The starting design is an 87-residue minibinder that lays two helices against the BRCT domain of DNA ligase from Helicobacter pylori. Every structure and binding outcome described here is computed, and none comes from an experiment.

Target sequence: KSSSVFNNKTIVLTGTLSKPRQEYAQMLENLGAKISSSVSAKTDFLIAGENPGSKLALAQKHGVSVLNEEELLKRLKELD

Starting design: MSLEEREAELAEEIKITSSSILDTIAWIEEYTEYIGKKVKSGEASKEDRKRFVKFLKRMRKELRRLFKRLKKLKKEHEEVVEKLENQ

This is the structural model for those sequences.
């Protein structure tokens, strides 16, 4: 589905999530996202679990949209 | 931008880059443990193993990039500090 909110988006996962990050990474890649381990001005979303560290601060500095796990799950359920 | 402002900017970028390296290593450890459990239980599919290998290749490339950036930032930071000390 080419119209998903995550298609062609660069996403960073950080911090502790209730599921392994790779499970979410795979879901997002299946929706057309590119998963990166570093936040930059090109990052569209940061998915921040518990204890997200300095990547949260960097996302805020670059104006990157931040989603917590609950918000991510809600958006994923809306797509399927 | 003043030398003082540039020094502070570089120090912060070093901190962020260092934190990113540590988080990347943590993710590698997390996924390695996850896939190891699946292999031990006999539940690791051929696709699971293929995705893990692809993940490791991406993380190796990312770590190389981050270390290169860290080295460059530290060199630039040293140069700015030296200029501030010579004012």
């Amino acid at each position: 589905k080419s119209s998903s909110v995550f298609n062609n988006k660069t996403i960073v996962l950080t911090g502790t999530l209730s599921k392994p990050r790779q499970e979410y990474a795979q879901m997002l890649e299946n929706l057309g996202a590119k998963i990166s381990s570093s936040v930059s001005a090109k990052t569209d979303f940061l998915i921040a679990g518990e204890n997200p560290g300095s990547k949260l601060a960097l996302a805020q500095k670059h104006g990157v949209s931040v989603l917590n796990e609950e918000e991510l799950l809600k958006r994923l359920k809306e797509l399927d | 931008m003043s030398l003082e402002e540039r020094e502070a900017e570089l120090a912060e970028e070093i901190k962020i880059t260092s934190s990113s390296i540590l988080d990347t290593i943590a993710w590698i450890e997390e996924y390695t443990e996850y896939i190891g459990k699946k292999v031990k239980s006999g539940e690791a599919s051929k696709e699971d193993r293929k995705r893990f290998v692809k993940f490791l290749k991406r993380m190796r490339k990312e770590l190389r990039r981050l270390f290169k950036r860290l080295k460059k930032l530290k060199k630039e930071h040293e140069e700015v500090v030296e200029k501030l000390e010579n004012q």

On the binder's first helix, D23 forms salt bridges with target R21 and K55, and E30 also pairs with R21. Between them, W27 rests against target L13, R21, A25 and I35. Binder I16 and S19 meet target L58 and S54, while Y31 and Y34 lie against target Q22 and P20. From the second helix, R51 reaches target Q26, R58 pairs with target E29, and E62 and R65 hydrogen-bond to the target loop carrying S37 and S38. This design is the first reference, and each candidate is built on the current reference and compared with it.

What happens when A26Q in the first helix is combined with R58V in the second?

Result: Predicted binding is about the same, so the reference stays. Glutamine only grazes target T16 and R21, and valine gives up the salt bridge to target E29. That bridge may be dispensable, although the two mutations could be offsetting each other.

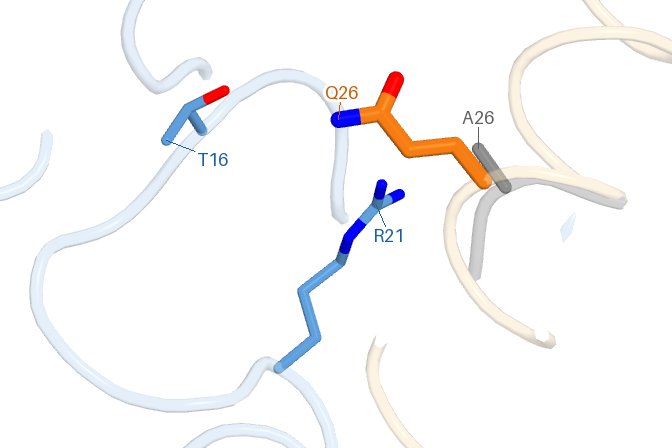
A26Q beside target T16 and R21, with the old side chain in gray, the new one in orange and target residues in blue. Only one of the repeated predictions is pictured each time, with dashes for its possible hydrogen bonds; the text goes by what most predictions agree on, which may be fewer bonds.

What does W27D do, putting a small acid in place of a large ring?

Result: It is predicted to weaken binding and is set aside. Tryptophan covers target L13, R21, A25 and I35, a surface aspartate is presumably too short to span. The candidate cannot be placed reliably on the target, so its contacts are unknown.

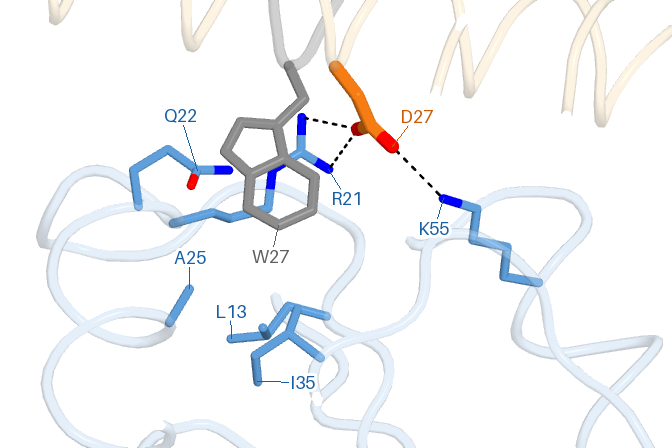
W27D with target L13, R21, Q22, A25, I35 and K55.

How does the first helix take the added acids of S19D and A26E?

Result: The pair brings a predicted gain and enters the reference. Binder D19 keeps the serine's hydrogen bond to target S54 and now also presses against it, while E26 only brushes target R21. Negative charge plausibly suits a site bearing R21 and K55, but neither mutation can be credited alone.

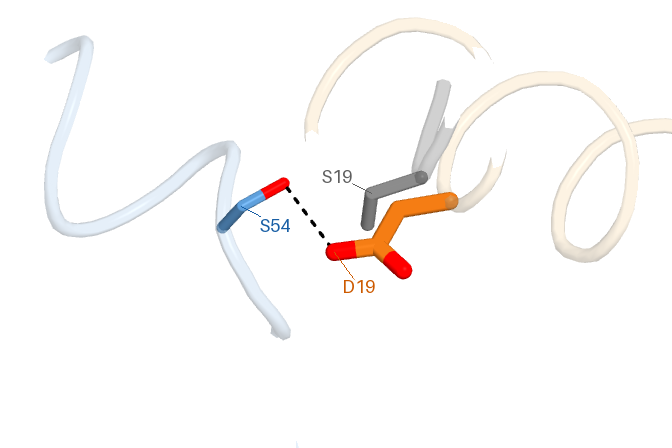
S19D next to target S54.

What follows if W27D is paired with E62K, a charge reversal in the second helix?

Result: A large predicted loss follows, and neither is kept. The candidate gives up both the tryptophan's packing and the glutamate that hydrogen-bonds to target S37. No dependable pose emerges to show what the new side chains do.

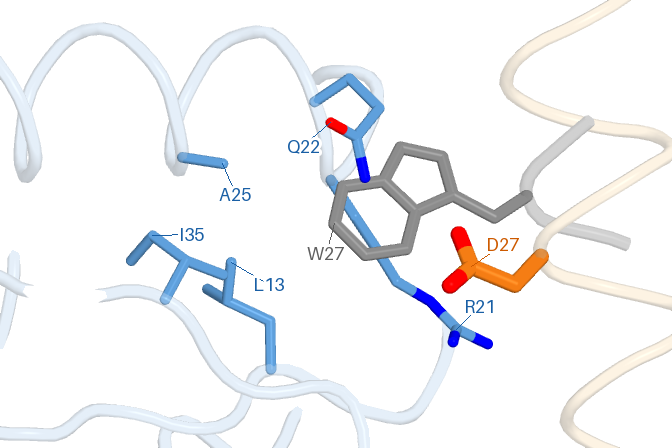
W27D among target L13, R21, Q22, A25 and I35.

And W27D alone, now that the reference carries D19 and E26?

Result: Predicted binding hardly moves, and the reference keeps W27. Aspartate lies against target R21 and hydrogen-bonds to target Q22. Binder E26 takes over from E30 in pairing with R21, D23 gains a hydrogen bond to target T14, and E62 loses its bond to target S37. The added acids seem to let a polar network stand in for the ring.

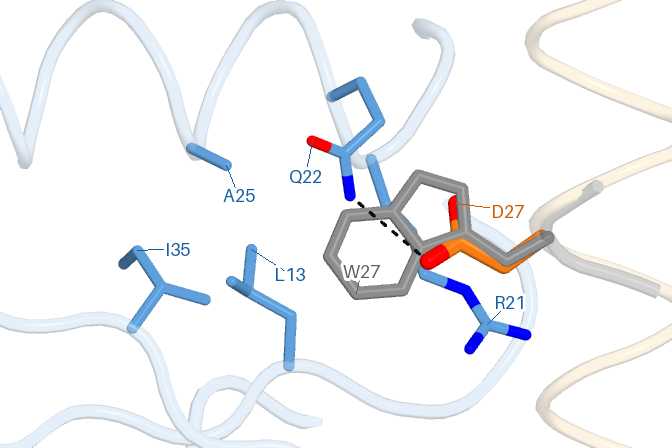
W27D facing target L13, R21, Q22, A25 and I35.

What comes of I16Y in the first helix together with K74M in the second?

Result: There is no clear predicted change, and both are dropped. Tyrosine keeps the contact with target L58 and extends to S54, while position 74 makes no lasting contact either way. Binder E12 gains a salt bridge to target K61 as Y34 leaves target E23, which may be an even trade.

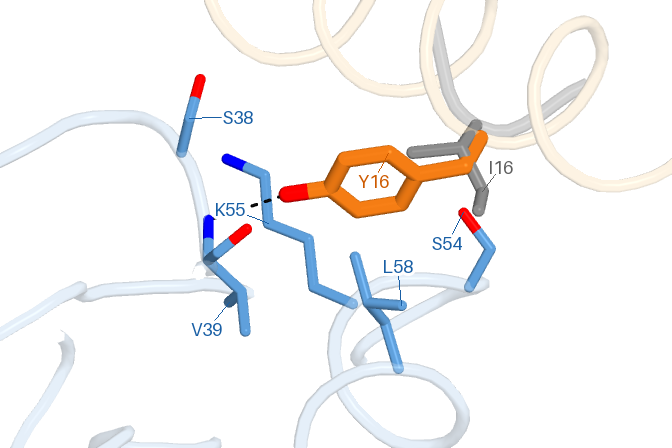
I16Y with target S38, V39, S54, K55 and L58.

Suppose S20E, T24D and W27D go in together, along one face of the first helix?

Result: They are predicted to strengthen binding, and all three join the reference. Where S20 and T24 offer little contact, E20 lies against target K55 and L58, and D24 forms a salt bridge with K55. Binder D27 retains only target R21 among the tryptophan's partners. Again binder D23 gains target T14, and E26 replaces E30 in the bridge to R21. Since W27D alone is neutral here, the acids around target K55 probably make the difference, perhaps in concert with D27.

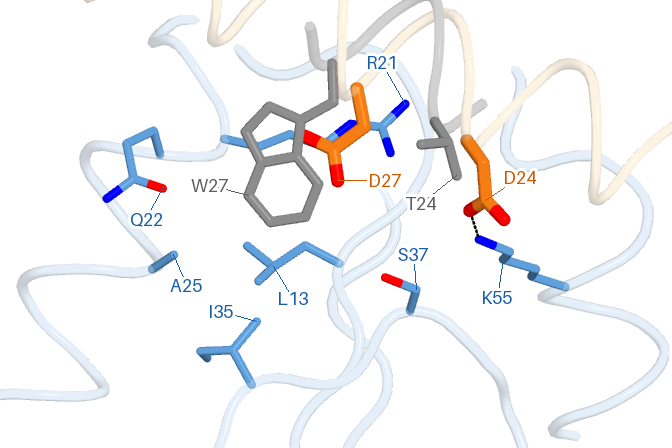
W27D and T24D with target residues including R21, Q22, S37 and K55.

What does E62K do by itself on this more acidic binder?

Result: It leaves predicted binding about level and is not adopted. Glutamate simply touches target S37, whereas lysine hydrogen-bonds to S37 and S38. Lysine also brings its positive charge near target K55, and binder E20 and E30 lose their packing against target L58 and P20, so the effects may cancel.

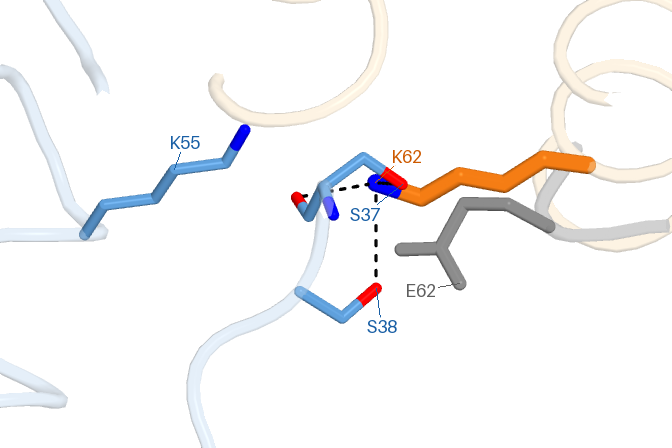
E62K near target S37, S38 and K55.

What about D23N, which keeps the side chain's size and removes its charge?

Result: The mutation is predicted to weaken binding sharply, so D23 stays. From the middle of the first helix, aspartate bridges target R21 and K55 and hydrogen-bonds to target T14. An amide cannot form salt bridges, and the candidate finds no reliable pose, which suggests that this charge anchors the interface.

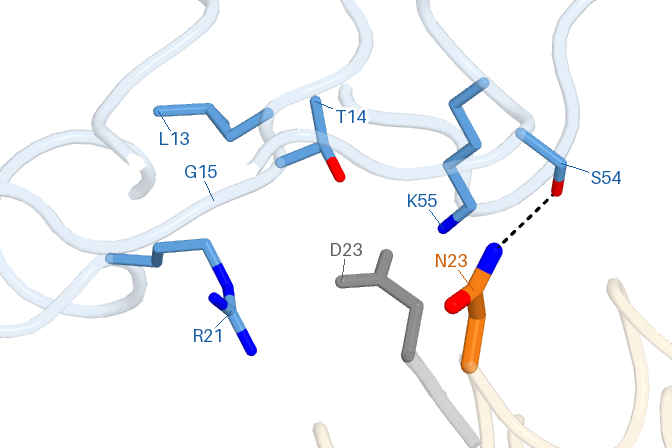
D23N amid target L13, T14, G15, R21, S54 and K55.

One turn along, how does D27Q fare with its longer, neutral side chain?

Result: The predicted loss is large, and the reference stands. Glutamine still lies against target R21, but binder I16 and D19 stop packing against target S54, and E20 against target K55. New polar contacts elsewhere do not compensate. Position 27 may influence how the whole helix seats.

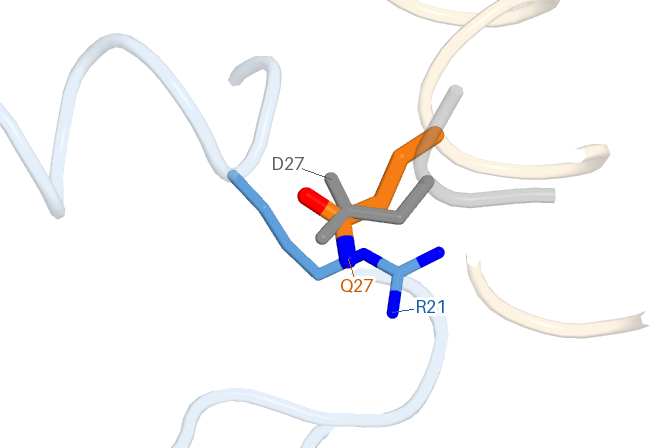
D27Q beside target R21.

What if D27K reverses that charge, with M59Q in the second helix?

Result: Binding is predicted to weaken greatly, and the pair is discarded. Lysine still touches target R21, but the binder shifts and loses the same packing at target S54 and K55. Position 59 loses only a glancing contact with target S37. Repulsion between the lysine and R21 is a likely cause, though the mutations are not separated.

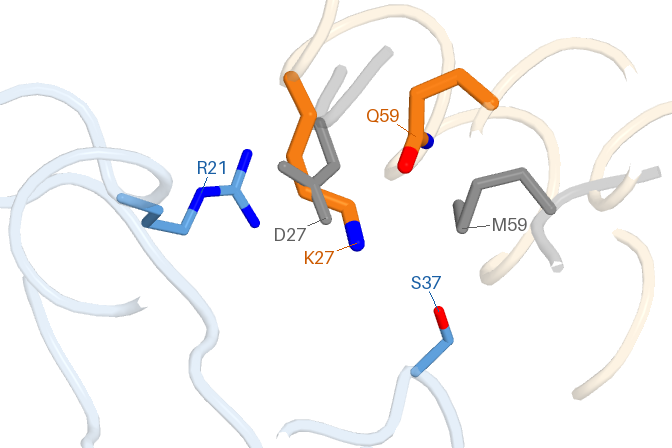
D27K and M59Q with target R21 and S37.

How does D19H play out opposite target S54?

Result: It gives a large predicted loss and is not kept. Aspartate both hydrogen-bonds to and nestles against target S54, while the histidine candidate has no trustworthy placement. Serine and aspartate each make that bond, so the spot seems to suit a small polar group better than a ring.

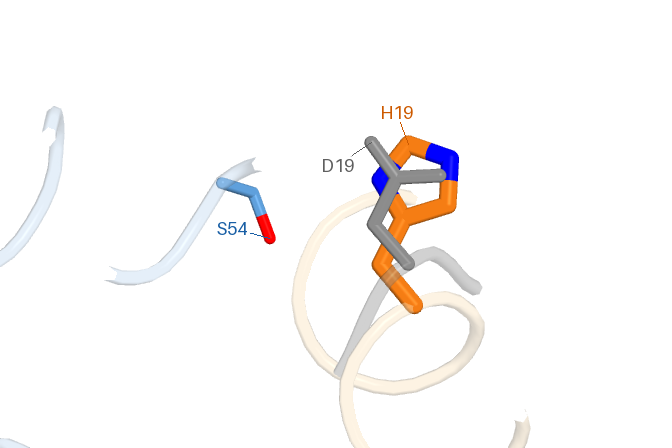
D19H opposite target S54.

What is the effect of E30N, a shorter, uncharged residue farther along the first helix?

Result: Predicted binding weakens, so E30 remains. Glutamate touches target P20 and hydrogen-bonds to the backbone of target R21, and asparagine holds neither contact, probably for lack of reach. Binder D27 picks up a salt bridge to R21, but E26 loses its own.

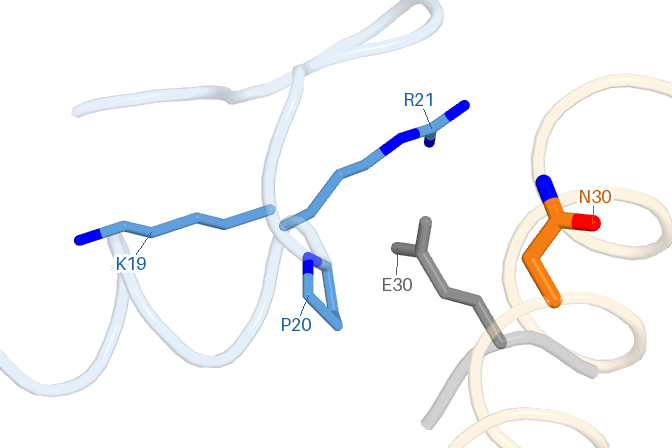
E30N by target K19, P20 and R21.

What happens with Y34R, which sets a positive charge by target E23?

Result: A large loss is predicted, and tyrosine stays. Arginine keeps the contacts with target P20 and E23 and even adds a salt bridge to E23, so the contacts do not explain the outcome. An aromatic ring may simply fit against proline better than a flexible chain does.

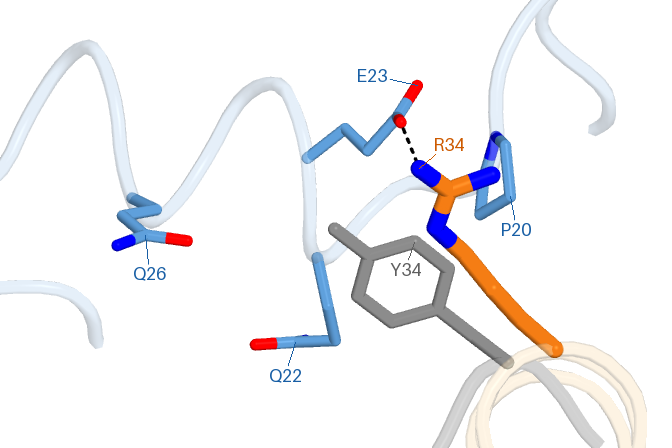
Y34R with target P20, Q22, E23 and Q26.

What does K15Y do at the edge of the interface on the first helix?

Result: It is predicted to strengthen binding and becomes part of the reference. Lysine only skims target S54, and tyrosine has no persistent target contact. Nearby, however, the backbone of binder I16 gains a hydrogen bond to S54, and D19 gains one to the S54 backbone. The benefit therefore looks indirect.

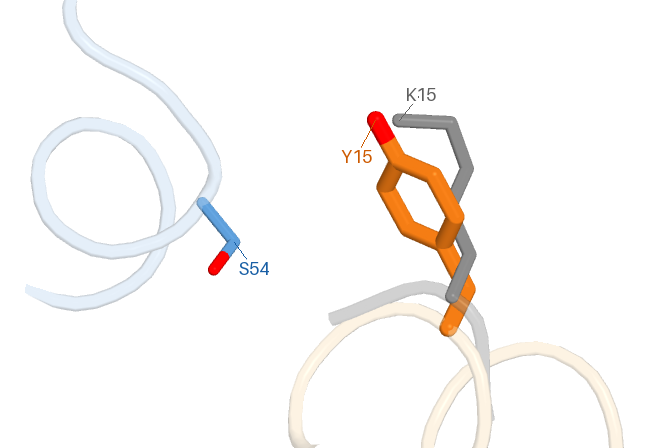
K15Y near target S54.

With Y15 in place, what does E62K do?

Result: This time there is a predicted gain, and K62 is carried forward. Lysine again adds hydrogen bonds to target S37 and S38 despite the nearby target K55. Binder E30 now gains a salt bridge to target R21, and Y34 gains contact with target E23. The two backgrounds differ only at position 15, so a subtle change in seating may decide what this lysine is worth.

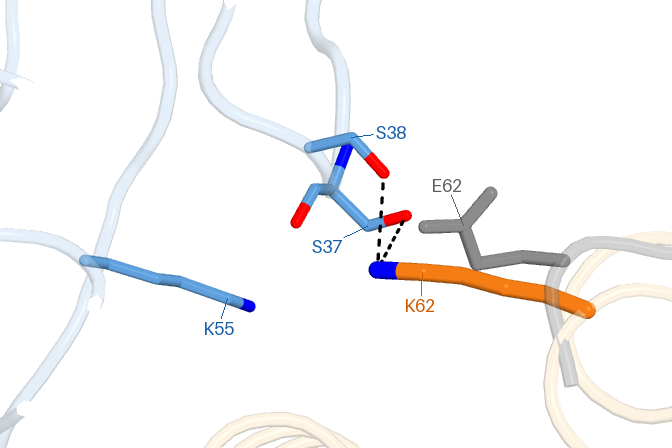
E62K alongside target S37, S38 and K55.

How does the binder respond to D27H?

Result: The mutation brings a predicted loss and is set aside. Histidine stays against target R21 but lacks the aspartate's hydrogen bond to target Q22, and binder R51 loses its hold on target Q22 and Q26. The ring seems to disturb this polar cluster.

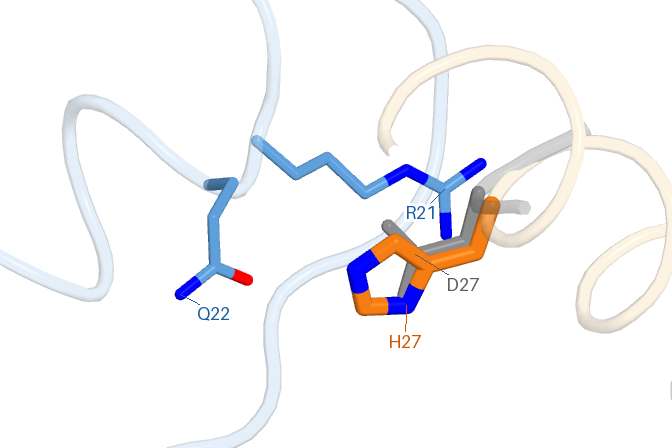
D27H with target R21 and Q22.

Where does D23N lead when it comes with M59R in the second helix?

Result: The pair gives a large predicted loss, and the reference is unchanged. Asparagine removes the charge that bridges target R21 and K55, while arginine replaces a methionine that only grazes target S37. The candidate's placement is too uncertain to show any new contacts. Since D23N alone brings a similar loss on an earlier reference, the missing charge is the likely cause, and the part played by M59R is unknown.

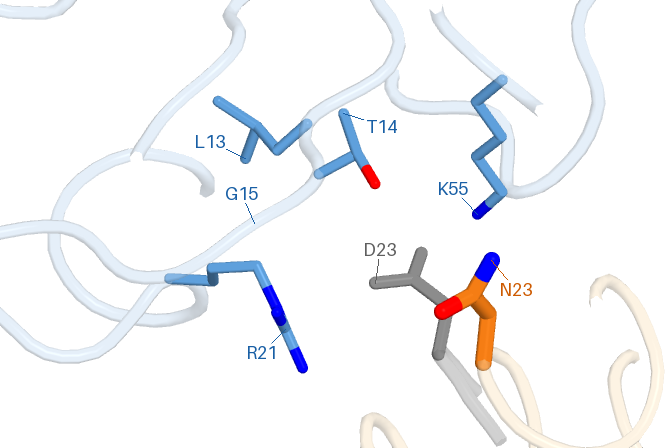
D23N with target L13, T14, G15, R21 and K55.

And D27E, which keeps the charge and adds one carbon?

Result: It is predicted to weaken binding severely, and D27 is retained. Glutamate forms a salt bridge with target R21 and a hydrogen bond with target S37, but lets go of target Q22. Binder R51 and F55 lose Q22 as well. Charge alone is apparently not enough here, and length matters too.

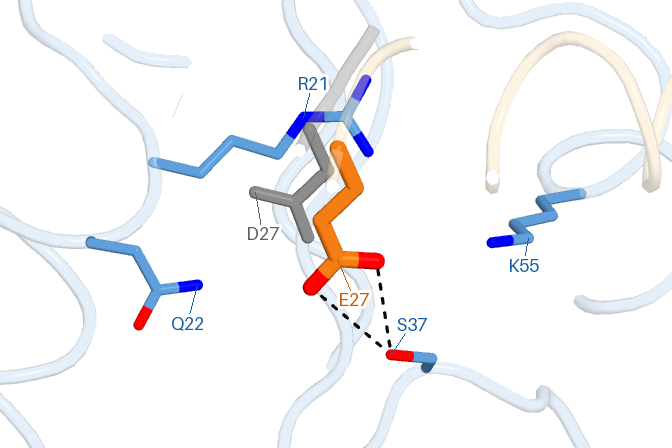
D27E among target R21, Q22, S37 and K55.

The best design overall carries K15Y, S19D, S20E, T24D, A26E, W27D and E62K. It shows a large predicted gain over the start, and its interface is modelled with confidence.

Final design: MSLEEREAELAEEIYITSDEILDDIEDIEEYTEYIGKKVKSGEASKEDRKRFVKFLKRMRKKLRRLFKRLKKLKKEHEEVVEKLENQ

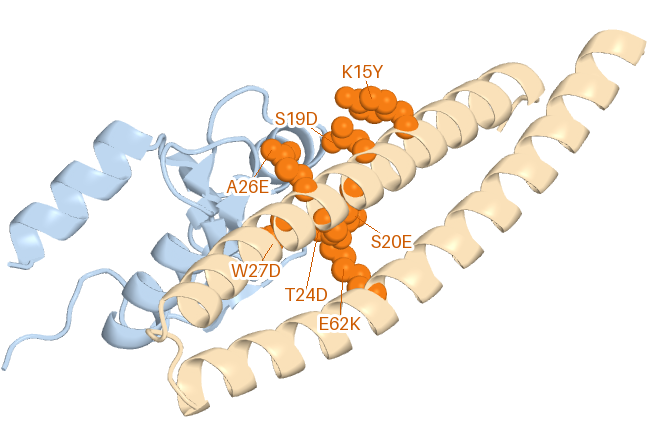
The whole final complex, with the target in pale blue, the binder in pale orange and the side chains that differ from the start as orange spheres.

What, then, does this target want from a binder? The predictions favor an acidic helix face that surrounds target R21 and K55. Binder D23 sits at the centre and bridges both, with E20 and D24 on the K55 side and E26 and E30 on the R21 side, although E20, D24 and E26 are never tested singly. At binder position 27, tryptophan is favored over aspartate in the starting design. Once the surrounding acids are present, aspartate, which can hydrogen-bond to target Q22, does better than glutamine, lysine (tried with M59Q), histidine or glutamate.

Around that core, the predictions favor a small hydrogen-bonding residue at binder position 19 for target S54, glutamate at 30 for the target backbone at R21, and tyrosine at 34 against target P20. Tyrosine at 15 seems to help indirectly, and in its presence lysine at 62 suits target S37 and S38. They argue against neutralizing binder D23, lengthening D27, putting histidine at 19 or asparagine at 30, and trading Y34 for arginine, even where the swap adds a salt bridge.